# An antibody Fv against a SprT-like domain-containing protein

The surface that the antibody covered on this SprT-like domain-containing protein ran from a stretch of basic side chains, across exposed strands, to an aromatic patch formed by a loop and the end of a helix. All structures and outcomes described here were computed, and none was measured.

Target sequence: MSQILDKRFLRKLYDCYITLPPFCGWRMPPARKVTFEITDADDHYGLFIPYPMRIQITTQNDSFYLLCDTLLHEMVHLYLFYNGHTDYNQHGEKFKKLSAEVCDTLLLSHEHFG

Starting Fv: VH: QVQLVQSGAEVKKPGSSVKVSCKASGGTSDFYLFSWVRQAPGQGLEWMGWIIPGNGATNYAQKFQGRVIITADESSNTAYMELNSLKSEDTAVYYCAKRDDEVVITDDDDDEEVEVIWGQGTMVTVSS VL: DIVLTQTPLSLPVSLGDQASISCRSSQSYYDSNGVSYVHWYLQKPGQSPKLLIYKASNRASGVPDRFSGSGSGTDFTLKISRVEAEDLGVYFCSQDYMGIEITFGAGTKLELK

Computed backbone of the complex, before any changes:
């Protein structure tokens, strides 16, 4: 797991996801404008921080499936912020709608996506 | 090299407003932050707020919430700071600062670089 | 609210001395996110501030290697290995907190004895 969980792998995974549905149809920042960080926090799996735009992934992501799930979750927050939605940090109706689209397109569990 | 040029010094009466401009030249970044920072005579730096022109996001220091309005015009690469209901304690030099964060990918690692360029400052004097 | 406490507020030196300036944050990043968005600026007399060190330890472009930054958590240090005349002025630390607000320390004046 430690070899998979590094910031360069996360960046490559992000680069891949922004070329795939649904994200390829969304205005997403290029990977060079996003900082990927690995932390060992024990009270969350991921965090989006608005500026500099940062996606933090914790070491609690102990499988590839969970890692991808967490990254995709934070990418929805990133999209909302990047496009000027002031509720970017909430799991409100916009977040839920976009998350459902991600889960439907990528065949992920709606219940466990977040 | 990016340079920031601010509008000229102003003398204002208490109760009035001031609007300072900050024009960036030479920059091509599509997602960056403008901060406004002031410095009263002989004092330290005090952050007032920022704007991200690319998405319109703003955030203001609590001390200035309700008195400061920060805007930007992307077409002219210019940010503005308007401070209302001026008081004598608002006498200060007002700086804009442009911050651009980008990841530089090398053979061995990804390095995040931070660039901060400051304007020359605008003296605003508030006197009766 | 984050408060940055700089010590000392005034640092008289002779040219060629080593100088050390401390910046302490009132809030800890104990949640082990590992990233320190603490920056150092120099403001020379009559000039705008200029970035010296970003993210605790990275020198900005064009900054001489006699400047170094270190620290993590709540305690950060700027060191100048051999002070030169062009290094005189006021040093400020700043901290970005959670990508939302920016805080400055009160400044440390580096001046000749």
């Amino acid at each position: 797991m430690s070899q998979i969980l590094d910031k360069r792998f996360l960046r490559k995974l992000y680069d891949c996801y922004i070329t795939l549905p649904p994200f390829c149809g969304w205005r997403m920042p290029p990977a060079r404008k996003v900082t990927f960080e690995i932390t060992d926090a024990d009270d969350h799996y991921g965090l989006f921080i608005p500026y500099p735009m940062r996606i933090q992934i914790t070491t609690q992501n102990d499988s590839f499936y969970l890692l991808c799930d967490t990254l995709l979750h934070e990418m929805v927050h990133l999209y909302l912020f990047y496009n000027g939605h002031t509720d970017y940090n909430q799991h409100g109706e916009k977040f839920k709608k976009l998350s459902a689209e991600v889960c439907d397109t990528l065949l992920l569990s709606h219940e466990h996506f977040g | 090299q990016v340079q920031l040029v601010q509008s000229g010094a102003e003398v204002k009466k208490p109760g009035s407003s001031v609007k300072v401009s900050c024009k960036a030249s030479g920059g091509t970044s599509d997602f960056y932050l403008f901060s406004w920072v002031r410095q009263a005579p002989g004092q330290g730096l005090e952050w007032m707020g920022w704007i991200i022109p690319g998405n319109g996001a703003t955030n203001y220091a609590q001390k200035f919430q309700g008195r400061v309005i920060i805007t930007a015009d992307e077409s002219s690469n210019t940010a503005y700071m308007e401070l209302n209901s001026l008081k004598s304690e608002d006498t200060a030099v007002y700086y804009c600062a442009k911050r651009d964060d980008e990841v530089v990918i090398t053979d061995d690692d990804d390095d995040e670089e931070v660039e901060v360029i400051w304007g020359q400052g605008t003296m605003v004097t508030v006197s009766s | 609210d984050i408060v940055l406490t700089q010590t000392p507020l005034s640092l008289p030196v002779s040219l060629g001395d080593q100088a050390s300036i401390s910046c302490r944050s009132s809030q800890s990043y104990y949640d082990s996110n590992g990233v320190s968005y603490v920056h150092w600026y120099l403001q020379k007399p009559g000039q705008s501030p200029k970035l010296l060190i970003y993210k605790a330890s990275n020198r900005a472009s064009g900054v001489p290697d006699r400047f170094s930054g270190s620290g993590s958590g709540t305690d950060f240090t700027l060191k100048i290995s051999r002070v030169e005349a062009e290094d005189l002025g006021v040093y400020f630390c700043s901290q970005d907190y959670m990508g939302i607000e920016i805080t400055f320390g009160a400044g440390t004046k580096l001046e000749l004895k």

Numbering is sequential along each chain and follows no antibody scheme. Binder residues are marked heavy or light, and unmarked residues belong to the target.

Initially, the acidic heavy CDR3 lay along Lys7, Arg8, Arg11, Arg32 and Lys33. Heavy CDR1 and CDR2 covered Tyr51, Met53, Phe81 and Tyr82, while light CDR1 reached Thr39, Asp40, Pro52 and Arg54. Each mutant was made from and compared with the reference, meaning the best design up to that point.

## The aromatic patch and its surroundings

The first mutant combined heavy S29G, F31R, R99G and D110E. Heavy Ser29 had grazed Lys33, heavy Phe31 had packed against Tyr51, Met53, Phe81 and Tyr82, heavy Arg99 had contacted Tyr51, and heavy Asp110 had formed salt bridges with Arg8 and Arg11. Predicted affinity fell sharply, and no reliable pose emerged. Putting a charge into the aromatic patch was one plausible cause among the four changes.

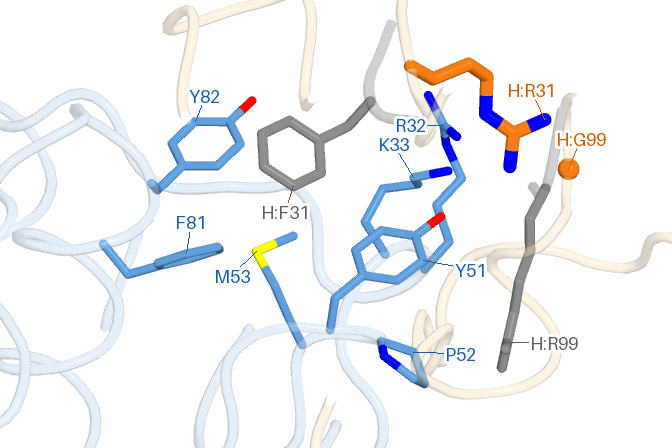
Heavy F31R and R99G, overlaid on the earlier pose near Lys33, Tyr51 and Phe81, with old side chains gray, new ones orange and target residues blue. Each close-up shows one of several predicted models, with close polar atoms joined by dashes; the discussion ignores those that don't recur across predictions.

Light S32D replaced a serine that hydrogen-bonded to the backbone of Asp40. Predicted affinity hardly moved, and the reference stood. The aspartate found no stable partner, and heavy Asp110 lost its salt bridge to Arg8, suggesting that neither contact was critical.

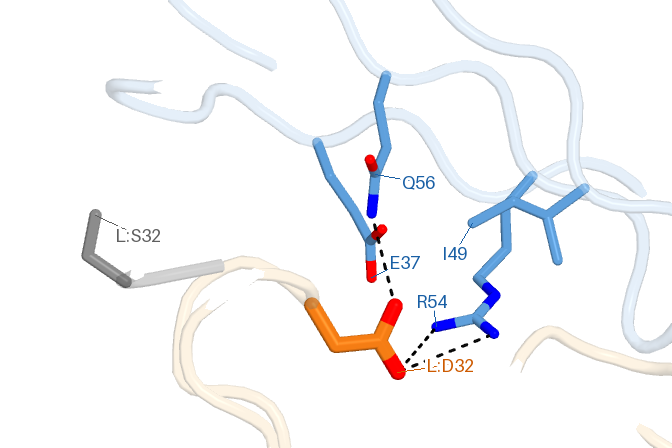
Light S32D, with the old binder overlaid on the new pose, and target Glu37, Ile49, Arg54 and Gln56.

Heavy I52F, V103T and T106I came with light V35T. Heavy Ile52 had packed on Tyr51 and Phe81, and heavy Val103 on Arg11 and Arg32, whereas heavy Thr106 only brushed Arg8 and light Val35 Glu37. The mutant was inferior by the score. Heavy Thr103 added a hydrogen bond to Arg11, but heavy Phe31 and Asp101 lost contacts with Tyr51, perhaps crowded by the larger heavy Phe52.

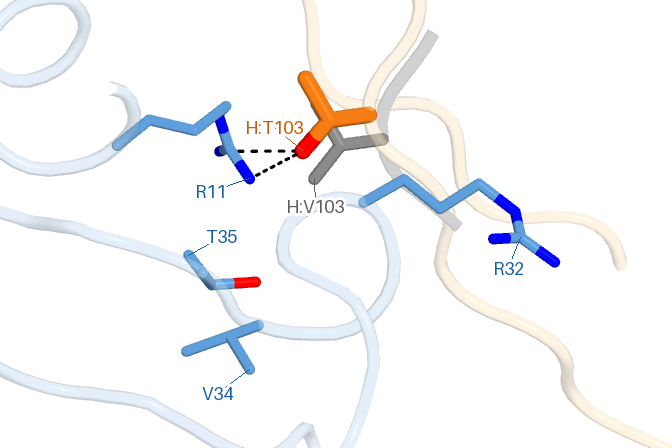
Heavy V103T beside Arg11, Arg32, Val34 and Thr35.

Heavy F31Y and N55S were joined by light Y37H and G99I. Besides heavy Phe31 in the aromatic patch, these altered heavy Asn55, hydrogen-bonded to the Phe81 backbone, light Tyr37, resting on Pro52 and Arg54, and light Gly99, just reaching Tyr51 and its neighbours. The set was predicted to weaken binding greatly. Without a dependable pose, the loss could not be traced.

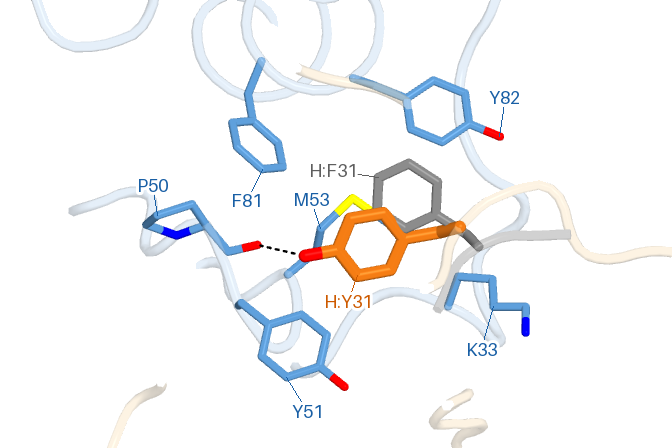
Heavy F31Y among Tyr51, Met53, Phe81 and Tyr82.

Heavy D30H, V103L and D107T accompanied light G99S. Only heavy Val103 had been firmly engaged, pairing backbones with Arg32; heavy Asp30 skimmed Arg32 and Lys33, heavy Asp107 Arg8, and light Gly99 the Tyr51 loop. Predicted affinity dropped steeply, and the pose was uncertain. Removing two acids near a basic surface may have contributed.

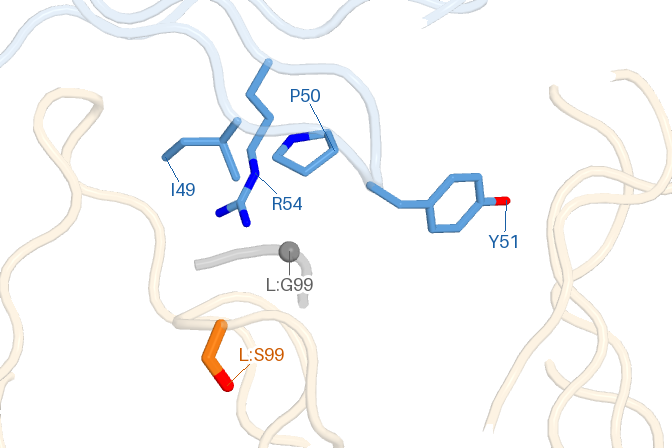
Light G99S, overlaid on the earlier pose near Ile49, Pro50, Tyr51 and Arg54.

## The helix end and the strand at Glu37

Heavy N55W and A57K changed the asparagine that bonded to Phe81 and packed on Gly84, and an alanine at the fringe of Phe81. This mutant was far inferior by the score and could not be placed with confidence. Two large side chains may have fitted poorly against the helix end.

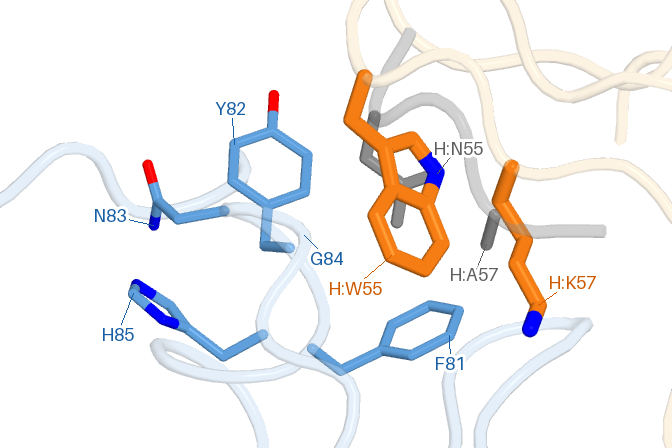
Heavy N55W and A57K near Phe81, Tyr82, Asn83 and Gly84.

Light V35P altered a valine in marginal contact with Glu37. It was predicted to strengthen binding and became the reference. The proline packed against Glu37, although heavy Glu112 lost its hydrogen bond to Thr35. Since proline restricts the backbone, it may also have steadied light CDR1.

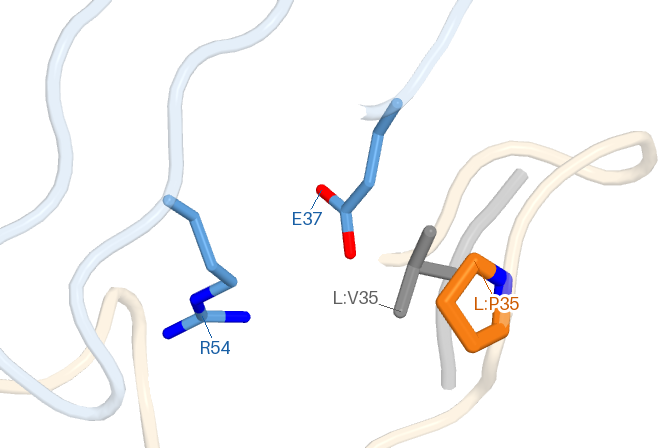
Light V35P with target Glu37 and Arg54.

Heavy N55Y and light N33H replaced asparagines that hydrogen-bonded to the Phe81 backbone and to Asp40, respectively. Predicted affinity fell a long way. Both bonds disappeared, and heavy Tyr55 lay against Arg27, Tyr82, Asn83 and Gly84. Heavy Phe31 and Ile52 lost packing in the aromatic patch, suggesting a shifted pose that new light-chain contacts with Tyr51 did not offset.

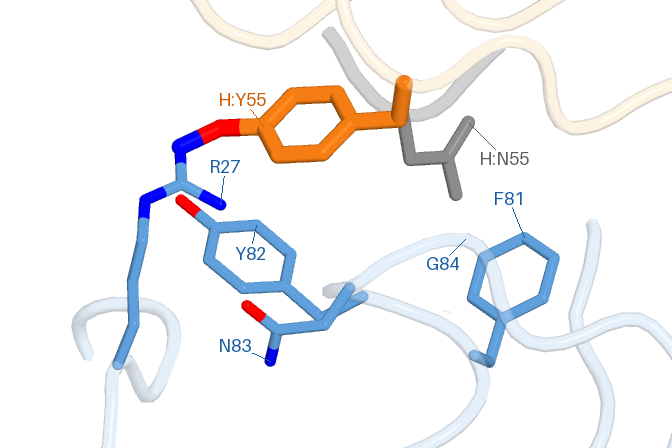
Heavy N55Y beside Arg27 and the segment from Phe81 to Gly84.

## The basic stretch and the interface edges

Heavy A57V, D110E and E112D were combined with light D31L. Heavy Ala57 had grazed Phe81, heavy Asp110 had paired with Arg8 and Arg11, and heavy Glu112 had rested on Thr35. Light Asp31 had bonded to the backbone of Asp40, close to its like charge. Predicted affinity rose, and all four mutations were carried forward. Heavy Val57 packed on Phe81 and Gly84, and light Leu31 on Thr39, while heavy Glu110 kept only the Arg11 salt bridge and heavy Asp112 loosened from Thr35. Added nonpolar contact and relief of repulsion were plausible reasons, though no mutation was isolated.

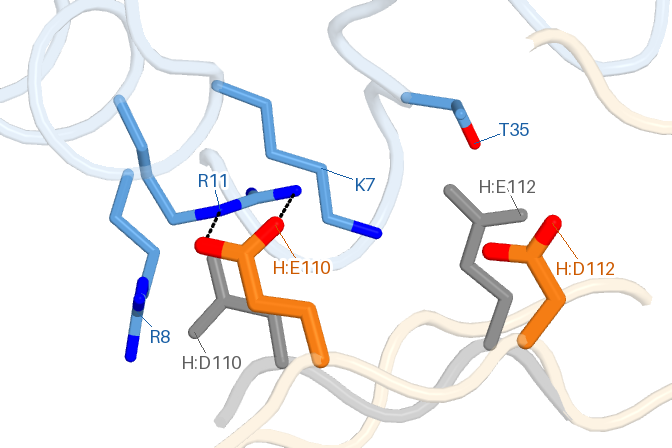
Heavy D110E and E112D facing Lys7, Arg8, Arg11 and Thr35.

Heavy N55S and D100T changed the partner of the Phe81 backbone and an aspartate salt-bridged to Lys33. The pair was predicted to weaken binding severely. Heavy Ser55 packed on Phe81 and Tyr82 without the hydrogen bond, and heavy Thr100 only brushed Tyr51. Backbone bonds from heavy Phe31 and Asp101 to Lys33 also vanished, so the salt bridge may have held that lysine in position.

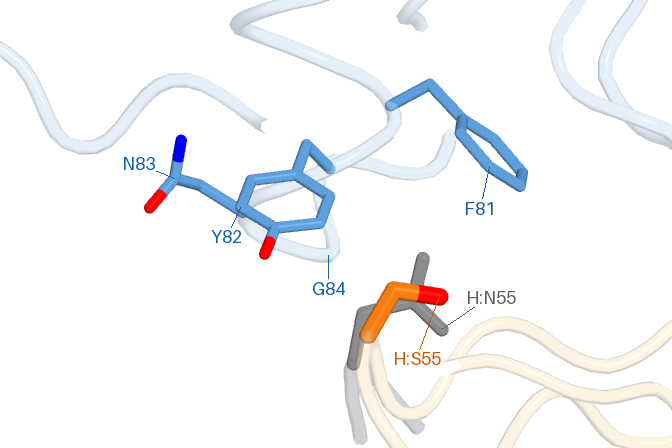
Heavy N55S near Phe81, Tyr82, Asn83 and Gly84.

Heavy E102K reversed the charge of a residue paired with Arg32 and Lys33. The mutant was inferior by the score. The lysine made no lasting contact, and heavy Asp30 and Phe31 lost their hold on Arg32 and Lys33, respectively. Repulsion probably outweighed a new salt bridge between heavy Asp109 and Lys7.

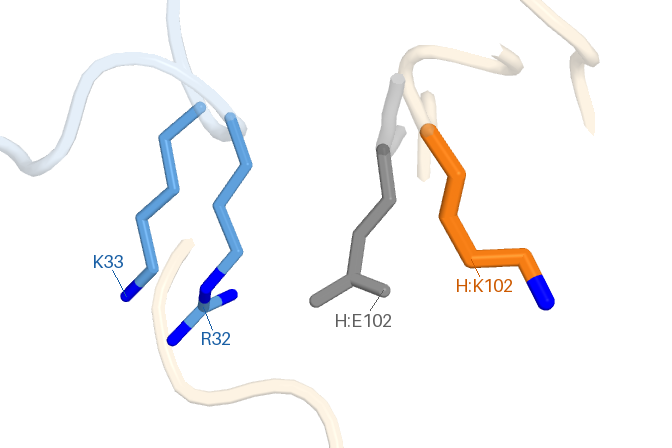
Heavy E102K opposite Arg32 and Lys33.

Heavy E110Q neutralized the partner of Arg11, while light Y37W enlarged a ring that contacted Glu37 and Arg54. Predicted affinity was essentially unchanged, and neither mutation was kept. Heavy Gln110 hydrogen-bonded to Arg11 and the Phe36 backbone, and light Trp37 retained a bond to Glu37 while packing on Pro52 and Arg54. Either both changes mattered little or their effects cancelled.

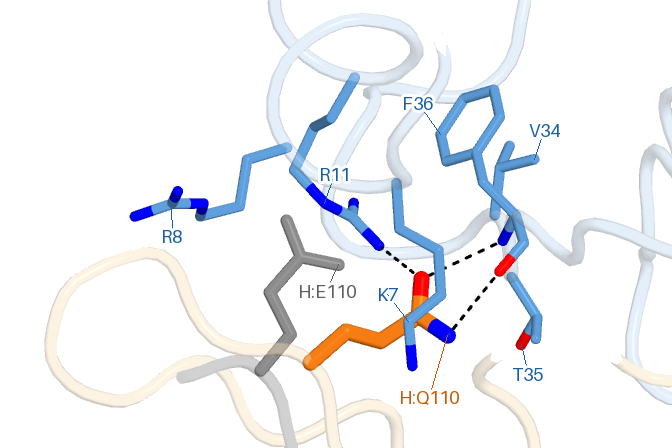
Heavy E110Q with Arg8, Arg11, Thr35 and Phe36.

Light N33D changed a residue that by then had no stable target contact. The score could scarcely separate this mutant from the reference, which was retained. The aspartate only skirted Lys7, Glu37 and Ile38, consistent with a peripheral position.

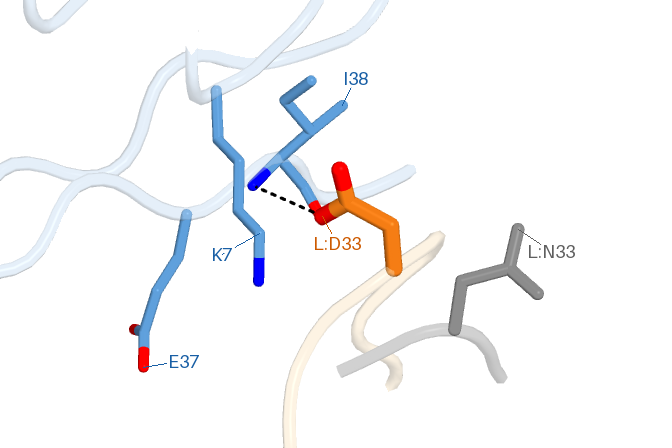
Light N33D near Lys7, Glu37 and Ile38.

## Around Tyr51 and Arg54

Heavy N55G, R99F and V103N came with light S32N. Heavy Asn55 had bonded to Phe81, heavy Arg99 had contacted Tyr51, heavy Val103 had lain on Arg11 and Arg32, and light Ser32 had grazed Asp40. Predicted affinity fell heavily. Heavy Asn103 added hydrogen bonds to Arg32, Val34 and Thr35, and light Asn32 bonded to Asp40. However, the Phe81 bond was gone, and heavy Ile52 and Asp101 lost contacts with Tyr51. The polar gains apparently could not replace these central interactions.

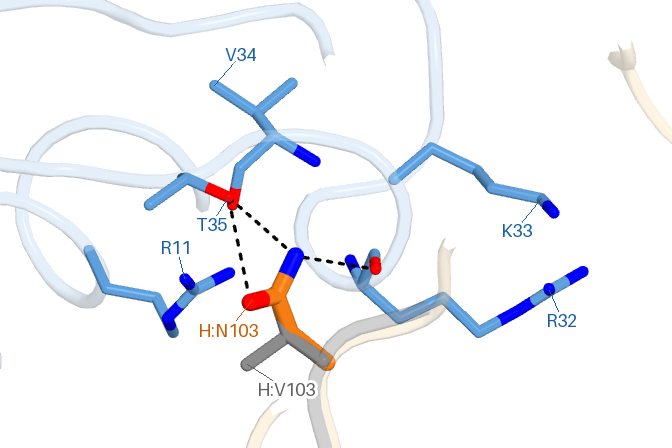
Heavy V103N alongside Arg11, Arg32, Val34 and Thr35.

Heavy R99L was paired with light Y37W. The arginine had packed on Tyr51 and bonded to it through its backbone, and the tyrosine had contacted Glu37 and Arg54. This combination was predicted to strengthen binding and became the reference. Heavy Leu99 preserved both Tyr51 interactions, light Trp37 reached Pro52, and heavy Phe31 gained a backbone bond to Tyr51, although heavy Asp101 lost some contact there. Leucine may have suited the ring without bringing positive charge to a basic target, but its share could not be separated from that of the tryptophan.

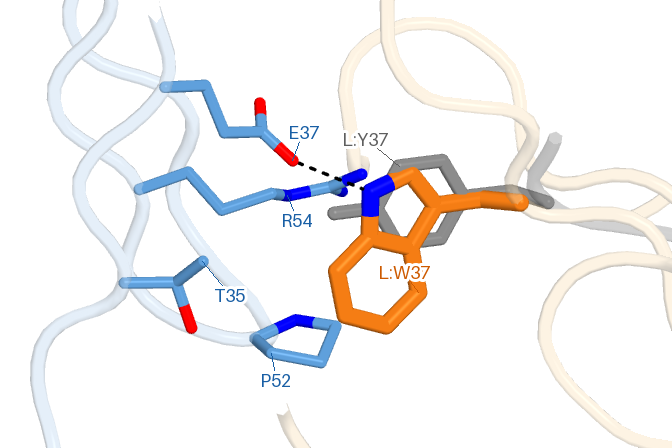
Light Y37W with target Thr35, Glu37, Pro52 and Arg54.

Heavy F31Q and N55K replaced the ring in the aromatic patch and the asparagine at the Phe81 backbone. The mutant was markedly inferior by the score. Heavy Gln31 bonded to the backbones of Lys33 and Met53 but no longer packed on Tyr51, Phe81 or Tyr82. Heavy Lys55 approached the like-charged Arg27, and heavy Asp100 lost its salt bridge to Lys33. Lost packing and unfavorable charge probably both contributed.

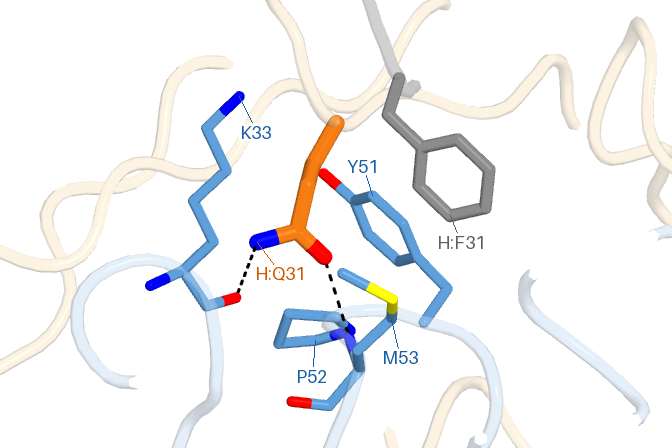
Heavy F31Q, with the old binder overlaid on the new pose, near Lys33, Tyr51, Pro52 and Met53.

Heavy I52V and D100A were combined with light Y29H and Y30L. Heavy Ile52 had spanned Tyr51 and Phe81, heavy Asp100 had paired with Lys33, and light Tyr30 had packed on Ile49 and Gln56; light Tyr29 had no regular partner. Predicted affinity declined sharply. Heavy Val52 reached only Phe81, neither new light residue held the target, and the salt bridge disappeared along with backbone bonds to Lys33. The shorter side chains probably loosened several regions at once.

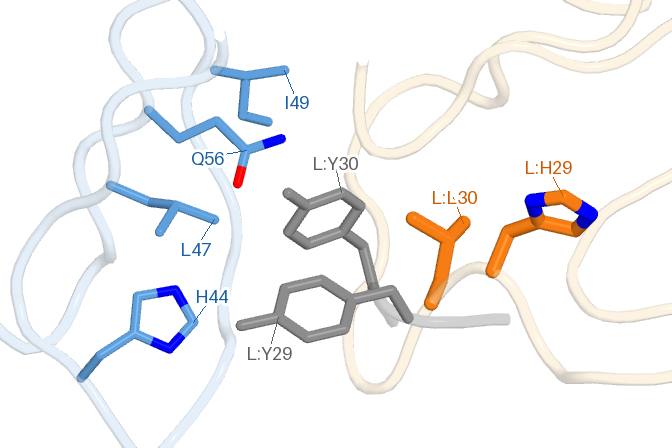
Light Y30L and Y29H near His44, Leu47, Ile49 and Gln56.

## What the target asks of a binder

The best design carried heavy A57V, R99L, D110E and E112D with light D31L, V35P and Y37W. It was far superior to the start by the score, and its interface was modelled with confidence.

Final Fv: VH: QVQLVQSGAEVKKPGSSVKVSCKASGGTSDFYLFSWVRQAPGQGLEWMGWIIPGNGVTNYAQKFQGRVIITADESSNTAYMELNSLKSEDTAVYYCAKLDDEVVITDDDEDDEVEVIWGQGTMVTVSS VL: DIVLTQTPLSLPVSLGDQASISCRSSQSYYLSNGPSWVHWYLQKPGQSPKLLIYKASNRASGVPDRFSGSGSGTDFTLKISRVEAEDLGVYFCSQDYMGIEITFGAGTKLELK

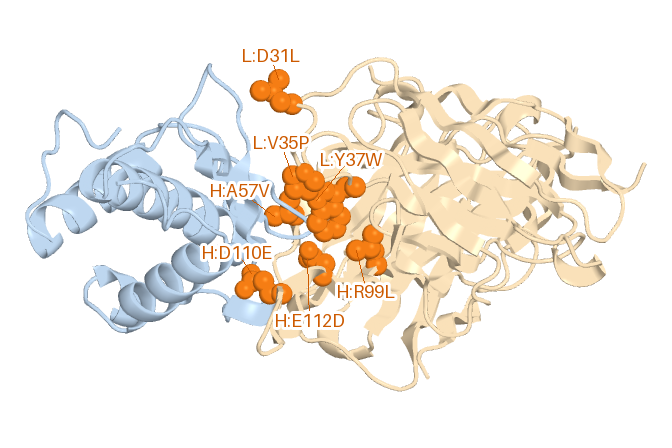
The final complex, with the target pale blue, the binder pale orange and side chains that differ from the start as orange spheres.

The predictions favored nonpolar cover over Tyr51, Met53, Phe81 and Tyr82, supplied by heavy Phe31, Leu33, Ile52, Val57 and Leu99, with heavy Asn55 bonded to the Phe81 backbone. Every mutant that replaced heavy Phe31, Ile52 or Asn55 fared worse, although each also carried other mutations.

Arg32 and Lys33 were best met by acids at heavy 30, 100 and 102, supported by backbone bonds from heavy Phe31, Asp101 and Val103. Heavy Glu110 paired with Arg11, though the need for its charge was less clear. On the light chain, the predictions favored proline at 35 against Glu37 and, within combinations, leucine at 31 near Asp40 and tryptophan at 37 over Pro52 and Arg54. Light 32 and 33 tolerated aspartate without benefit.

The predictions argued against placing positive charge opposite Arg32 and Lys33, removing the acid at heavy 100, and trading packing on Tyr51 or Phe81 for extra hydrogen bonds.